Mutational analysis of a nanobody against an ASCH domain-containing protein

The target is an ASCH domain-containing protein.

Target sequence: MKYNMNLNNGPFKSIKNGTKVIELRLNDEKRKLLKVGDEIEFTNRDTNEKLLVDIINLYNYASFDELYKHFDKIEMGYTADEVADPKDMETYYSKEEQEKYGVLGIKIKVKSRR

Starting nanobody, numbered sequentially along the chain: QWQLVESGGGLVQAGGSLRLSCTASGFTFSSYWNGWYRQTAGNEREWVAFIYRGGSTDYADSVKGRFTISRDNAKNTVYLQMNSLKPEDTAVYYCAAEAPPAIFPDDPRGRYWGQGTPVTVSS

Folding the sequences together gives this model.
């Protein structure tokens, strides 16, 4: 299965260069359909460049508070000079949404140029 | 209630300089990744410059070496110093704030925009 998702320029570039390998989402009804081996085509929201990745693993957690304990900040898309704080994700997904759906770490691998 | 207000736009001759400012109210800018974008008529908004929470920066190729983004946390303000301006830099300039690690849902959550400040560079 192939899915389409948008990314802001920052995380798009981090995925393209191989430093960000964990994408963070709610485990909502749409994300519950994802399977290992599926493909995602990311579109850079700011430049319209596209990037194809494989889903190589999926990790479910009750909240981003818990998810953040399991991954390095660089893997999640932070820069080296930042402190990774799971409260950052509350701007995207409220605590109520996290409690309702749970959260998902999506491990991805950039498909080669061919 | 959150608000971003850009200022400092105007008319400038090619080769000249402008400094744009973006001041946040209702939230603390230093908790966010901050960026500048620009838009010409009939085109999509394009990214220009970015400053991360820790102070590292990134620039679009078209502006590298000419534009500098900086932040003054005490004033809750982000700046874009634009030097060696060219007519193709003519656009409405927008500032934005977005929450790290800057994932993207398909809706507008996680990125906040200002109203824009127009910049015109005459040849």
């Amino acid at each position: 299965m192939k899915y389409n998702m948008n990314l802001n320029n920052g995380p798009f570039k981090s995925i393209k260069n191989g430093t960000k390998v964990i994408e963070l989402r709610l485990n909502d009804e749409k994300r519950k359909l994802l399977k290992v081996g599926d493909e995602i085509e990311f579109t850079n929201r700011d430049t319209n460049e596209k990037l194809l990745v494989d889903i190589i693993n999926l990790y479910n957690y009750a909240s981003f508070d818990e998810l953040y304990k399991h991954f390095d900040k660089i893997e999640m898309g932070y820069t080296a000079d930042e402190v990774a704080d799971p409260k950052d994700m509350e701007t995207y997904y409220s605590k109520e949404e996290q409690e309702k759906y749970g959260v998902l770490g999506i491990k991805i691998k950039v498909k080669s140029r061919r | 209630q959150w608000q971003l207000v850009e200022s400092g736009g105007g008319l400038v001759q090619a080769g000249g300089s402008l400094r744009l400012s973006c001041t946040a109210s209702g939230f603390t800018f230093s908790s966010y990744w901050n960026g500048w974008y620009r838009q010409t008529a009939g085109n999509e908004r394009e990214w220009v410059a970015f400053i991360y929470r820790g102070g590292s920066t990134d620039y679009a190729d078209s502006v590298k070496g000419r534009f500098t983004i900086s932040r003054d946390n005490a004033k809750n303000t982000v700046y874009l110093q634009m030097n060696s301006l060219k007519p193709e830099d003519t656009a409405v300039y927008y500032c934005a704030a977005e929450a790290p690690p800057a994932i993207f849902p398909d809706d507008p959550r996680g990125r906040y925009w200002g109203q824009g400040t127009p910049v015109t560079v005459s040849s």

All structures and binding effects here are computed, not measured, and may be mistaken.

The first variant carries Ala102Glu in the nanobody's CDR3 loop, and predicted binding is much weaker. The alanine only grazes target Asn8, Pro11 and Tyr92. With glutamate, no reliable model of the complex emerges, perhaps because a long side chain is hard to accommodate here.

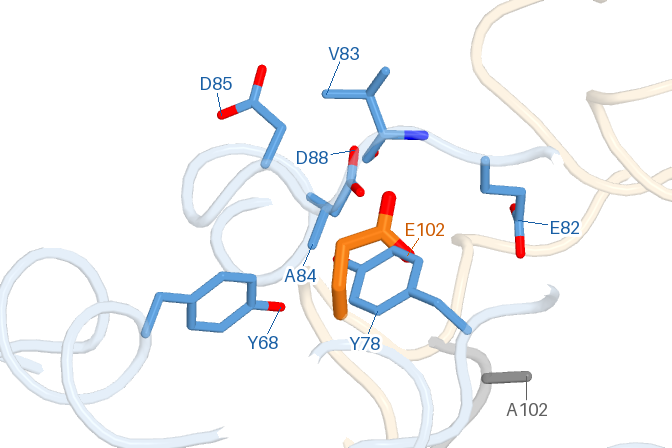
Ala102Glu is overlaid on the earlier pose, with the old side chain gray, the new one orange, and target residues including Tyr78, Glu82 and Asp88 blue. Throughout, dashed lines are the polar contacts of just the one model drawn; the description keeps to bonds found in a majority of the models.

Tyr32Thr, in CDR1, leaves computed binding about the same. The tyrosine brushes target Thr91 and threonine makes no lasting contact, so there is apparently little to lose. Tyr32 stays.

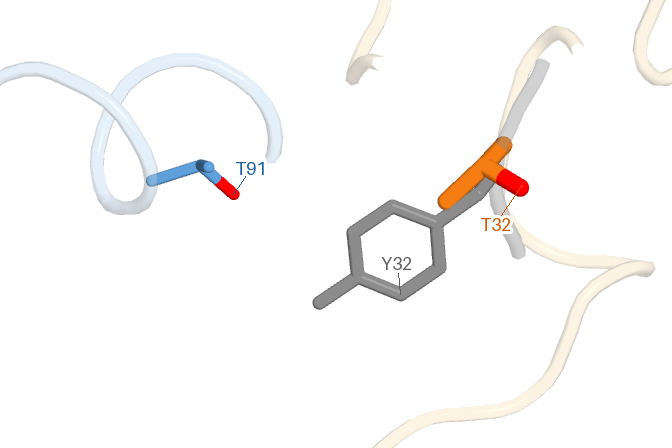
Tyr32Thr is shown with target Thr91.

With Ala99Gly/Arg109Leu, both in CDR3, computed binding goes down. Ala99 rests against target Thr91 and Tyr92 and hydrogen-bonds to the latter through its backbone. Arg109 bonds to that tyrosine's backbone and forms a salt bridge with target Glu97. The variant's placement is uncertain, and lost packing, lost charge or both could be responsible.

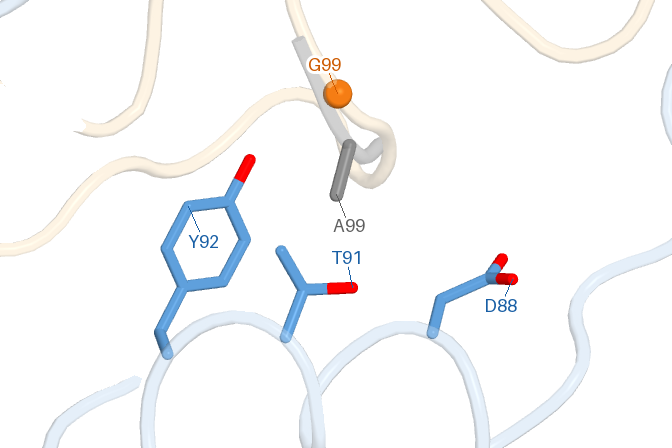
Ala99Gly appears with target Asp88, Thr91 and Tyr92.

Arg53His/Arg111Leu makes predicted binding much weaker. Arg53, in CDR2, forms salt bridges with target Glu82 and Asp88, while Arg111, in CDR3, pairs with target Asp46 and hydrogen-bonds to Asn8. The variant cannot be placed reliably, plausibly because mostly neutral histidine and nonpolar leucine are poor partners for these acids.

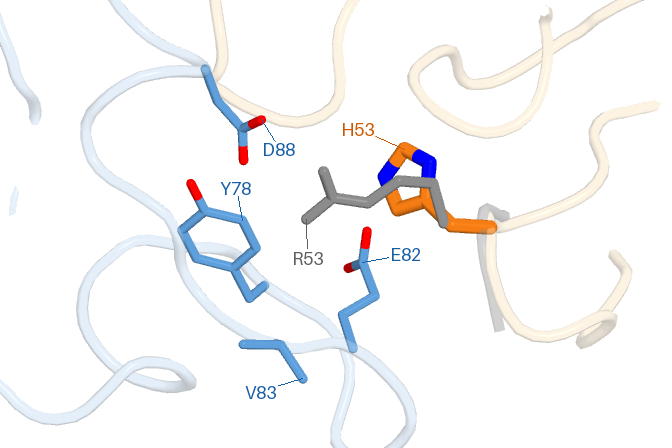
Arg53His is overlaid on the earlier pose beside target Glu82, Val83 and Asp88.

With Ile103Asp, in CDR3, predicted binding is stronger. Isoleucine lies against target Glu23, Leu24, Met89, Tyr92 and Tyr93. Aspartate still touches Glu23 and Leu24, and adds a salt bridge to target Lys20 and a hydrogen bond to the Leu24 backbone. These polar contacts seem to outweigh the reduced packing and the nearby negative charge of Glu23. This becomes the best design so far.

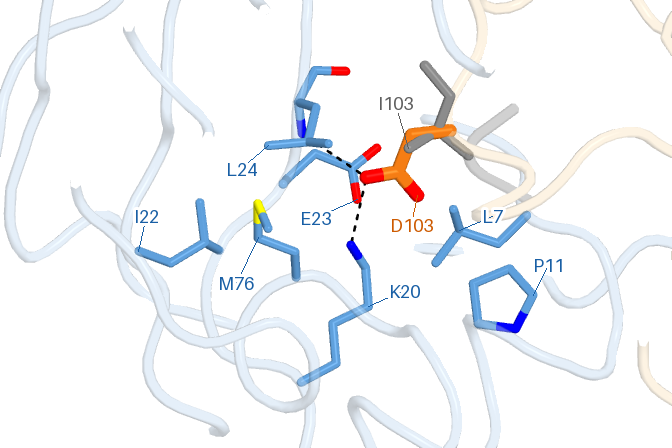
Ile103Asp is shown with target Lys20, Glu23 and Leu24.

Asp58Arg, in CDR2, sends computed binding sharply down. The aspartate forms a salt bridge with target Lys13. No dependable structure is obtained with arginine, which would presumably turn that attraction into repulsion.

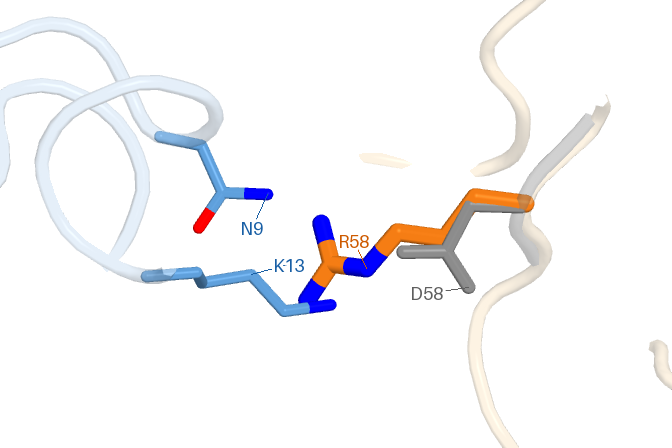
Asp58Arg is overlaid on the earlier pose beside target Asn9 and Lys13.

For Ala102Gly/Pro108Gly, both in CDR3, computed binding goes up. Position 102 eases from packing against target Asn8 and Pro11 to grazing them, and position 108 remains at the fringe of target Arg45. Binder Arg109 regains its salt bridge to target Glu97, while binder Arg111 loses its hydrogen bond to Asn8. A more flexible loop may settle better, though neither mutation can be credited alone. Both are carried forward.

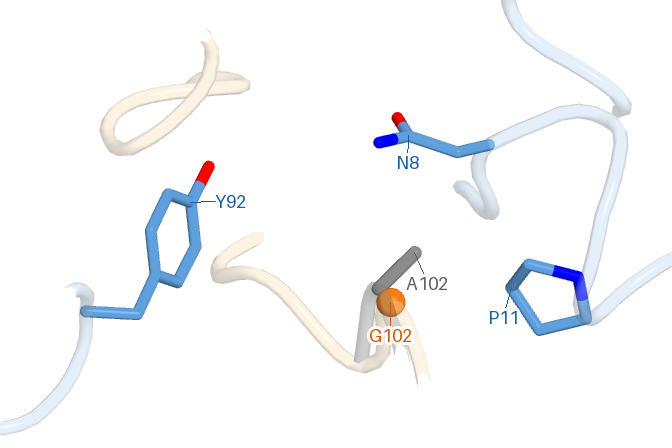
Ala102Gly appears with target Asn8, Pro11 and Tyr92.

Trp33Tyr/Tyr52Gln, spanning CDR1 and CDR2, gives much weaker predicted binding. Trp33 hydrogen-bonds to target Glu82, and Tyr52 leans on target Thr79. The new tyrosine instead meets target Gly10 and Pro11, and the glutamine scarcely reaches Gly10 and Lys13. The original pair seems better shaped to hold the target's Thr79 to Glu82 loop.

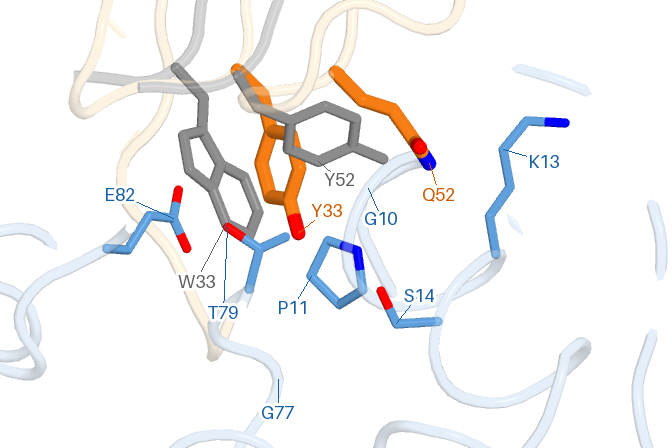
Trp33Tyr/Tyr52Gln is shown with target Gly10, Pro11, Lys13, Thr79 and Glu82.

After Tyr32Phe, predicted binding is essentially unchanged. Like threonine, phenylalanine gives up the faint contact with target Thr91, again suggesting a peripheral position. The tyrosine is retained.

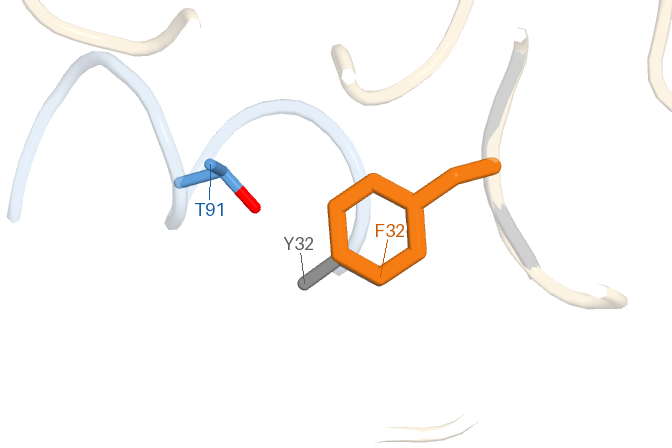
Tyr32Phe appears beside target Thr91.

Gly102Glu lowers computed binding steeply. Where glycine skims target Asn8 and Pro11, glutamate forms a salt bridge with target Lys20, close to the negative Glu23. Binder Asp103 meanwhile loses its own bridge to Lys20, so the new ion pair appears merely to displace an existing one.

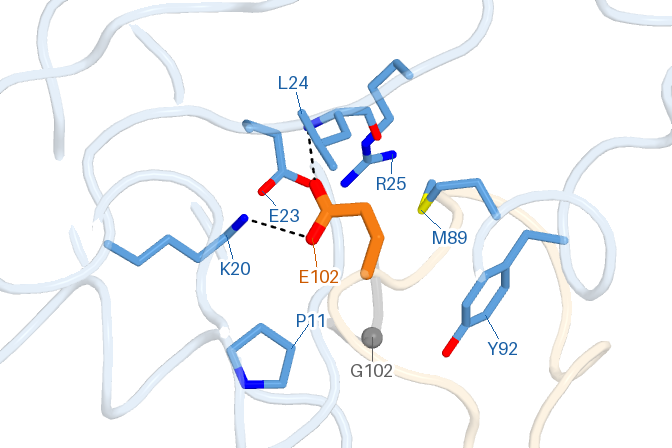
Gly102Glu is shown with target Lys20, Glu23 and Leu24.

With Pro100Tyr, in CDR3, predicted binding is far weaker. Proline sits against target Tyr78 and Asp88, whereas tyrosine contacts Tyr78 and Gly77 and hydrogen-bonds to the Gly77 backbone. Binder Pro101 loses touch with Gly77, and binder Asp103 loses its bridge to target Lys20. The rigid proline probably helps position its neighbours.

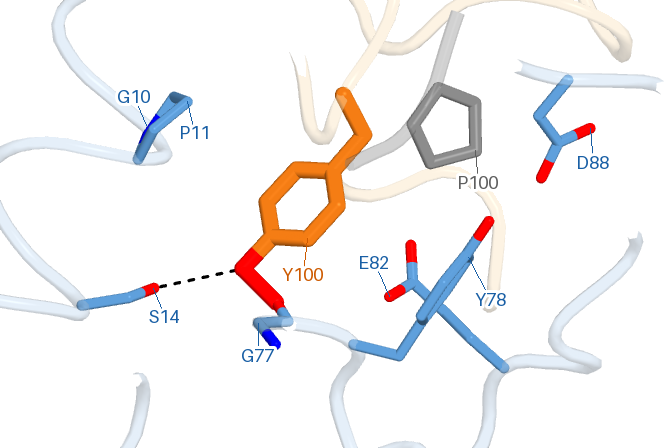
Pro100Tyr appears with target Gly77, Tyr78 and Asp88.

Pro100Asn/Pro101Ile brings a large drop in computed binding. Isoleucine keeps the contacts of Pro101 with target Tyr78 and Met89, but asparagine leaves Tyr78 and Asp88 and only brushes Tyr92. Binder Trp33 and Tyr52 also lose their hold on target Glu82 and Thr79, suggesting that the nanobody sits differently without these prolines.

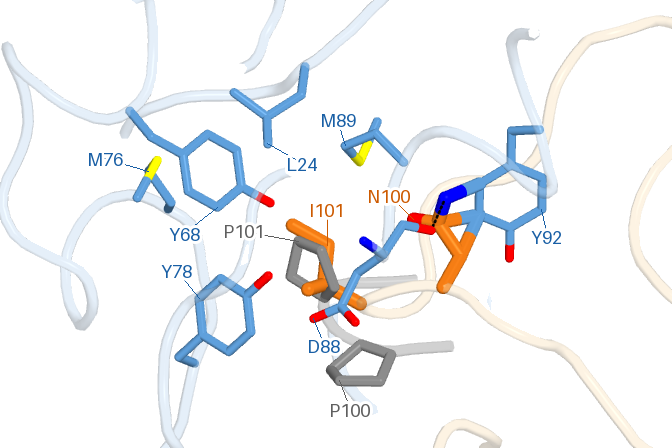
Pro100Asn/Pro101Ile is shown with target Tyr78, Asp88, Met89 and Tyr92.

In the CDR3 variant Gly102Tyr/Asp107Val, predicted binding is much weaker. Unlike glycine, the tyrosine packs among target Leu24, Asp88, Met89 and Tyr92, while valine loses the aspartate's marginal contact with target Arg45. Binder Asp103 gives up its bonds to target Lys20 and Leu24, a loss that the added packing apparently cannot repay.

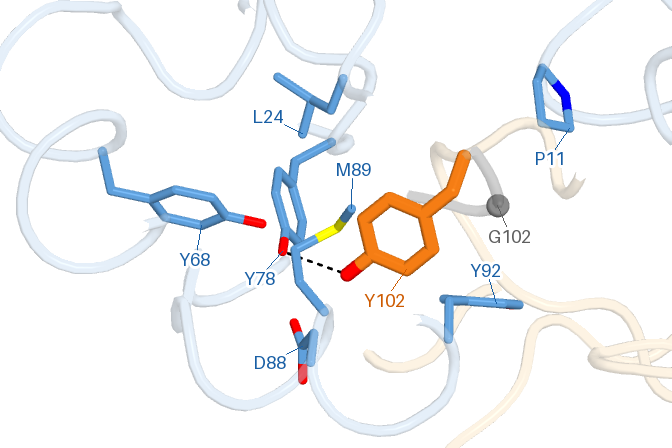
Gly102Tyr appears with target Leu24, Asp88, Met89 and Tyr92.

With Gly102Met, computed binding falls sharply. Methionine presses against target Gly10 and Pro11, but binder Pro100 and Pro101 lose contact with target Tyr78 and Gly77, respectively. Since methionine is uncharged, bulk looks like the shared problem at position 102.

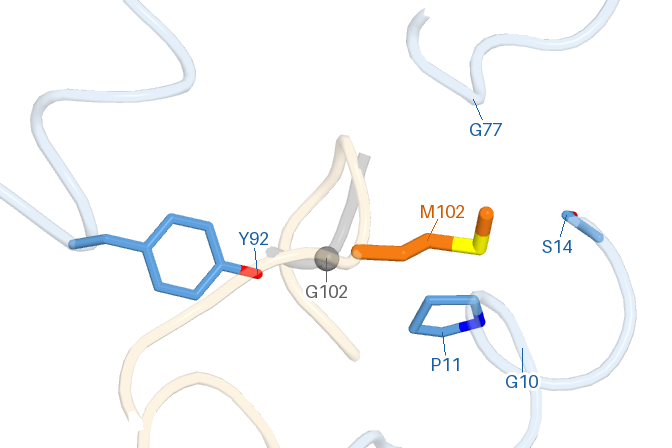
Gly102Met is shown with target Gly10, Pro11 and Gly77.

Phe104Gly, in CDR3, makes predicted binding stronger. Phenylalanine lies against target Asn8 and Tyr92, whereas glycine only skims Arg25, Tyr92 and Tyr93. Its neighbours gain contacts: Pro101 reaches target Leu24, the Gly102 backbone hydrogen-bonds to target Asn8, and Asp103 meets target Met89. Removing the ring may let the loop fit more closely. This is now the best design so far.

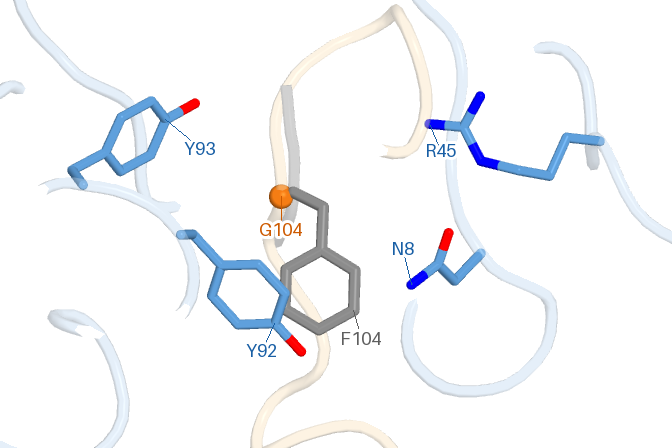
Phe104Gly appears with target Asn8, Tyr92 and Tyr93.

On this background, Gly102Tyr alone lowers computed binding. Glycine's backbone bond to target Asn8 gives way to one with target Tyr92, and the tyrosine packs against both residues. Binder Pro101 and Asp103 lose their new contacts with target Leu24 and Met89, again consistent with crowding.

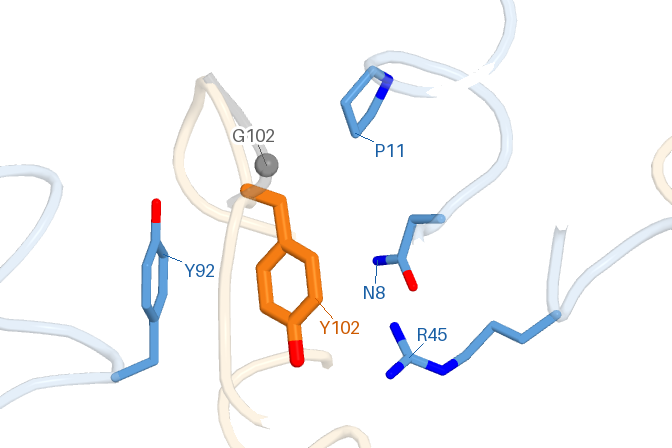
Gly102Tyr is shown with target Asn8, Pro11 and Tyr92.

For Pro100Arg/Gly104Ala, predicted binding is far weaker. Arginine trades proline's packing against target Tyr78, Glu82 and Asp88 for a salt bridge with Glu82. Alanine contacts target Leu7 and Asn8 and bonds through its backbone to Arg45. Binder Trp33, Trp47 and Tyr52 lose existing contacts, which suggests a shifted interface that either mutation could cause.

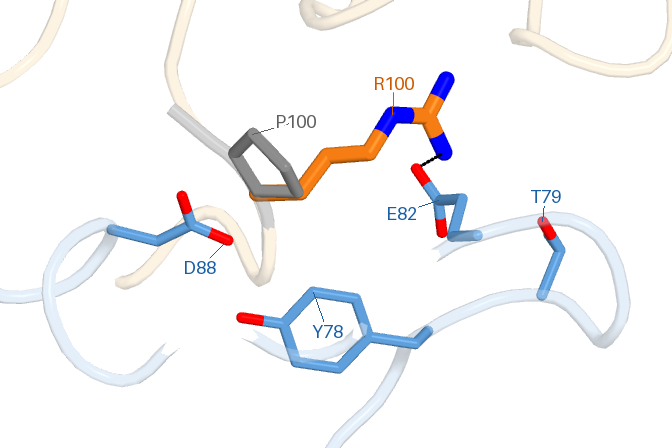
Pro100Arg appears with target Tyr78, Glu82 and Asp88.

Pro105Leu/Asp107Tyr, both in CDR3, takes computed binding a long way down. Leucine keeps proline's backbone bond to target Arg45 but packs against Arg45 and Tyr92 instead of Tyr92 and Tyr93. Asp107 hardly touches the target, and its replacement finds no steady partner. Binder Gly102, Asp103 and Asp106 lose contacts with target Asn8, Met89 and Met5, respectively, possibly because the loop changes shape.

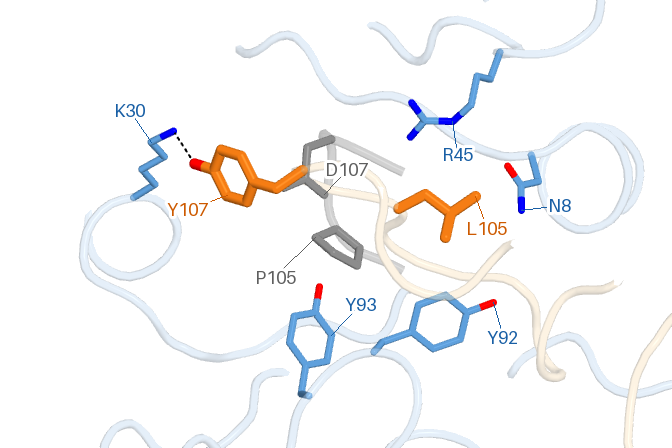
Pro105Leu/Asp107Tyr is shown with target Arg45, Tyr92 and Tyr93.

The best design overall carries Ala102Gly/Ile103Asp/Phe104Gly/Pro108Gly, and its predicted binding is much stronger than that of the starting nanobody, with a confidently modelled interface.

Final sequence: QWQLVESGGGLVQAGGSLRLSCTASGFTFSSYWNGWYRQTAGNEREWVAFIYRGGSTDYADSVKGRFTISRDNAKNTVYLQMNSLKPEDTAVYYCAAEAPPGDGPDDGRGRYWGQGTPVTVSS

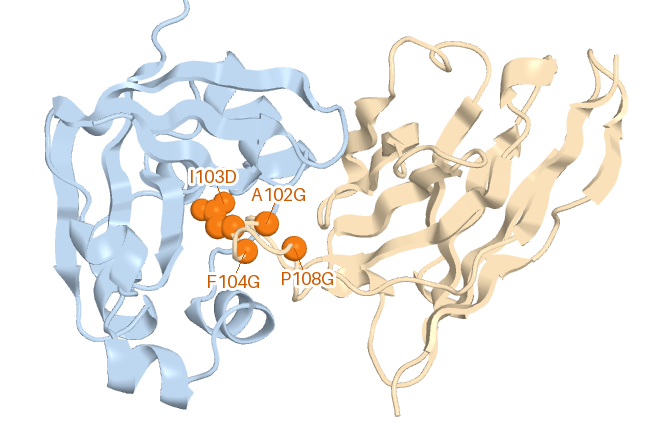
The whole complex shows the target in pale blue and the nanobody in pale orange, with side chains that differ from the start as orange spheres.

Against this target, the predictions favor a CDR3 that combines rigid prolines with small neighbours. Binder Ala99, Pro100, Pro101 and Pro105 cover a surface that includes target Tyr78, Met89 and Tyr92. Glycine is preferred at binder position 104 and, tested together, at 102 and 108. Aspartate suits position 103, where it reaches target Lys20 and the Leu24 backbone.

Around this core, the models favor complementary charges: binder Arg53 with target Glu82 and Asp88, and likewise Asp58 with Lys13, Arg109 with Glu97 and Arg111 with Asp46. Binder Asp106, never mutated, pairs with target Arg25, Lys30 and Arg31. The binder's aromatic Trp33 and Tyr52 are best kept, while position 32 tolerates both replacements tried. The predictions argue against large side chains at 102, charge reversal at 58, replacing Pro100, and new contacts that come at the expense of neighbouring ones.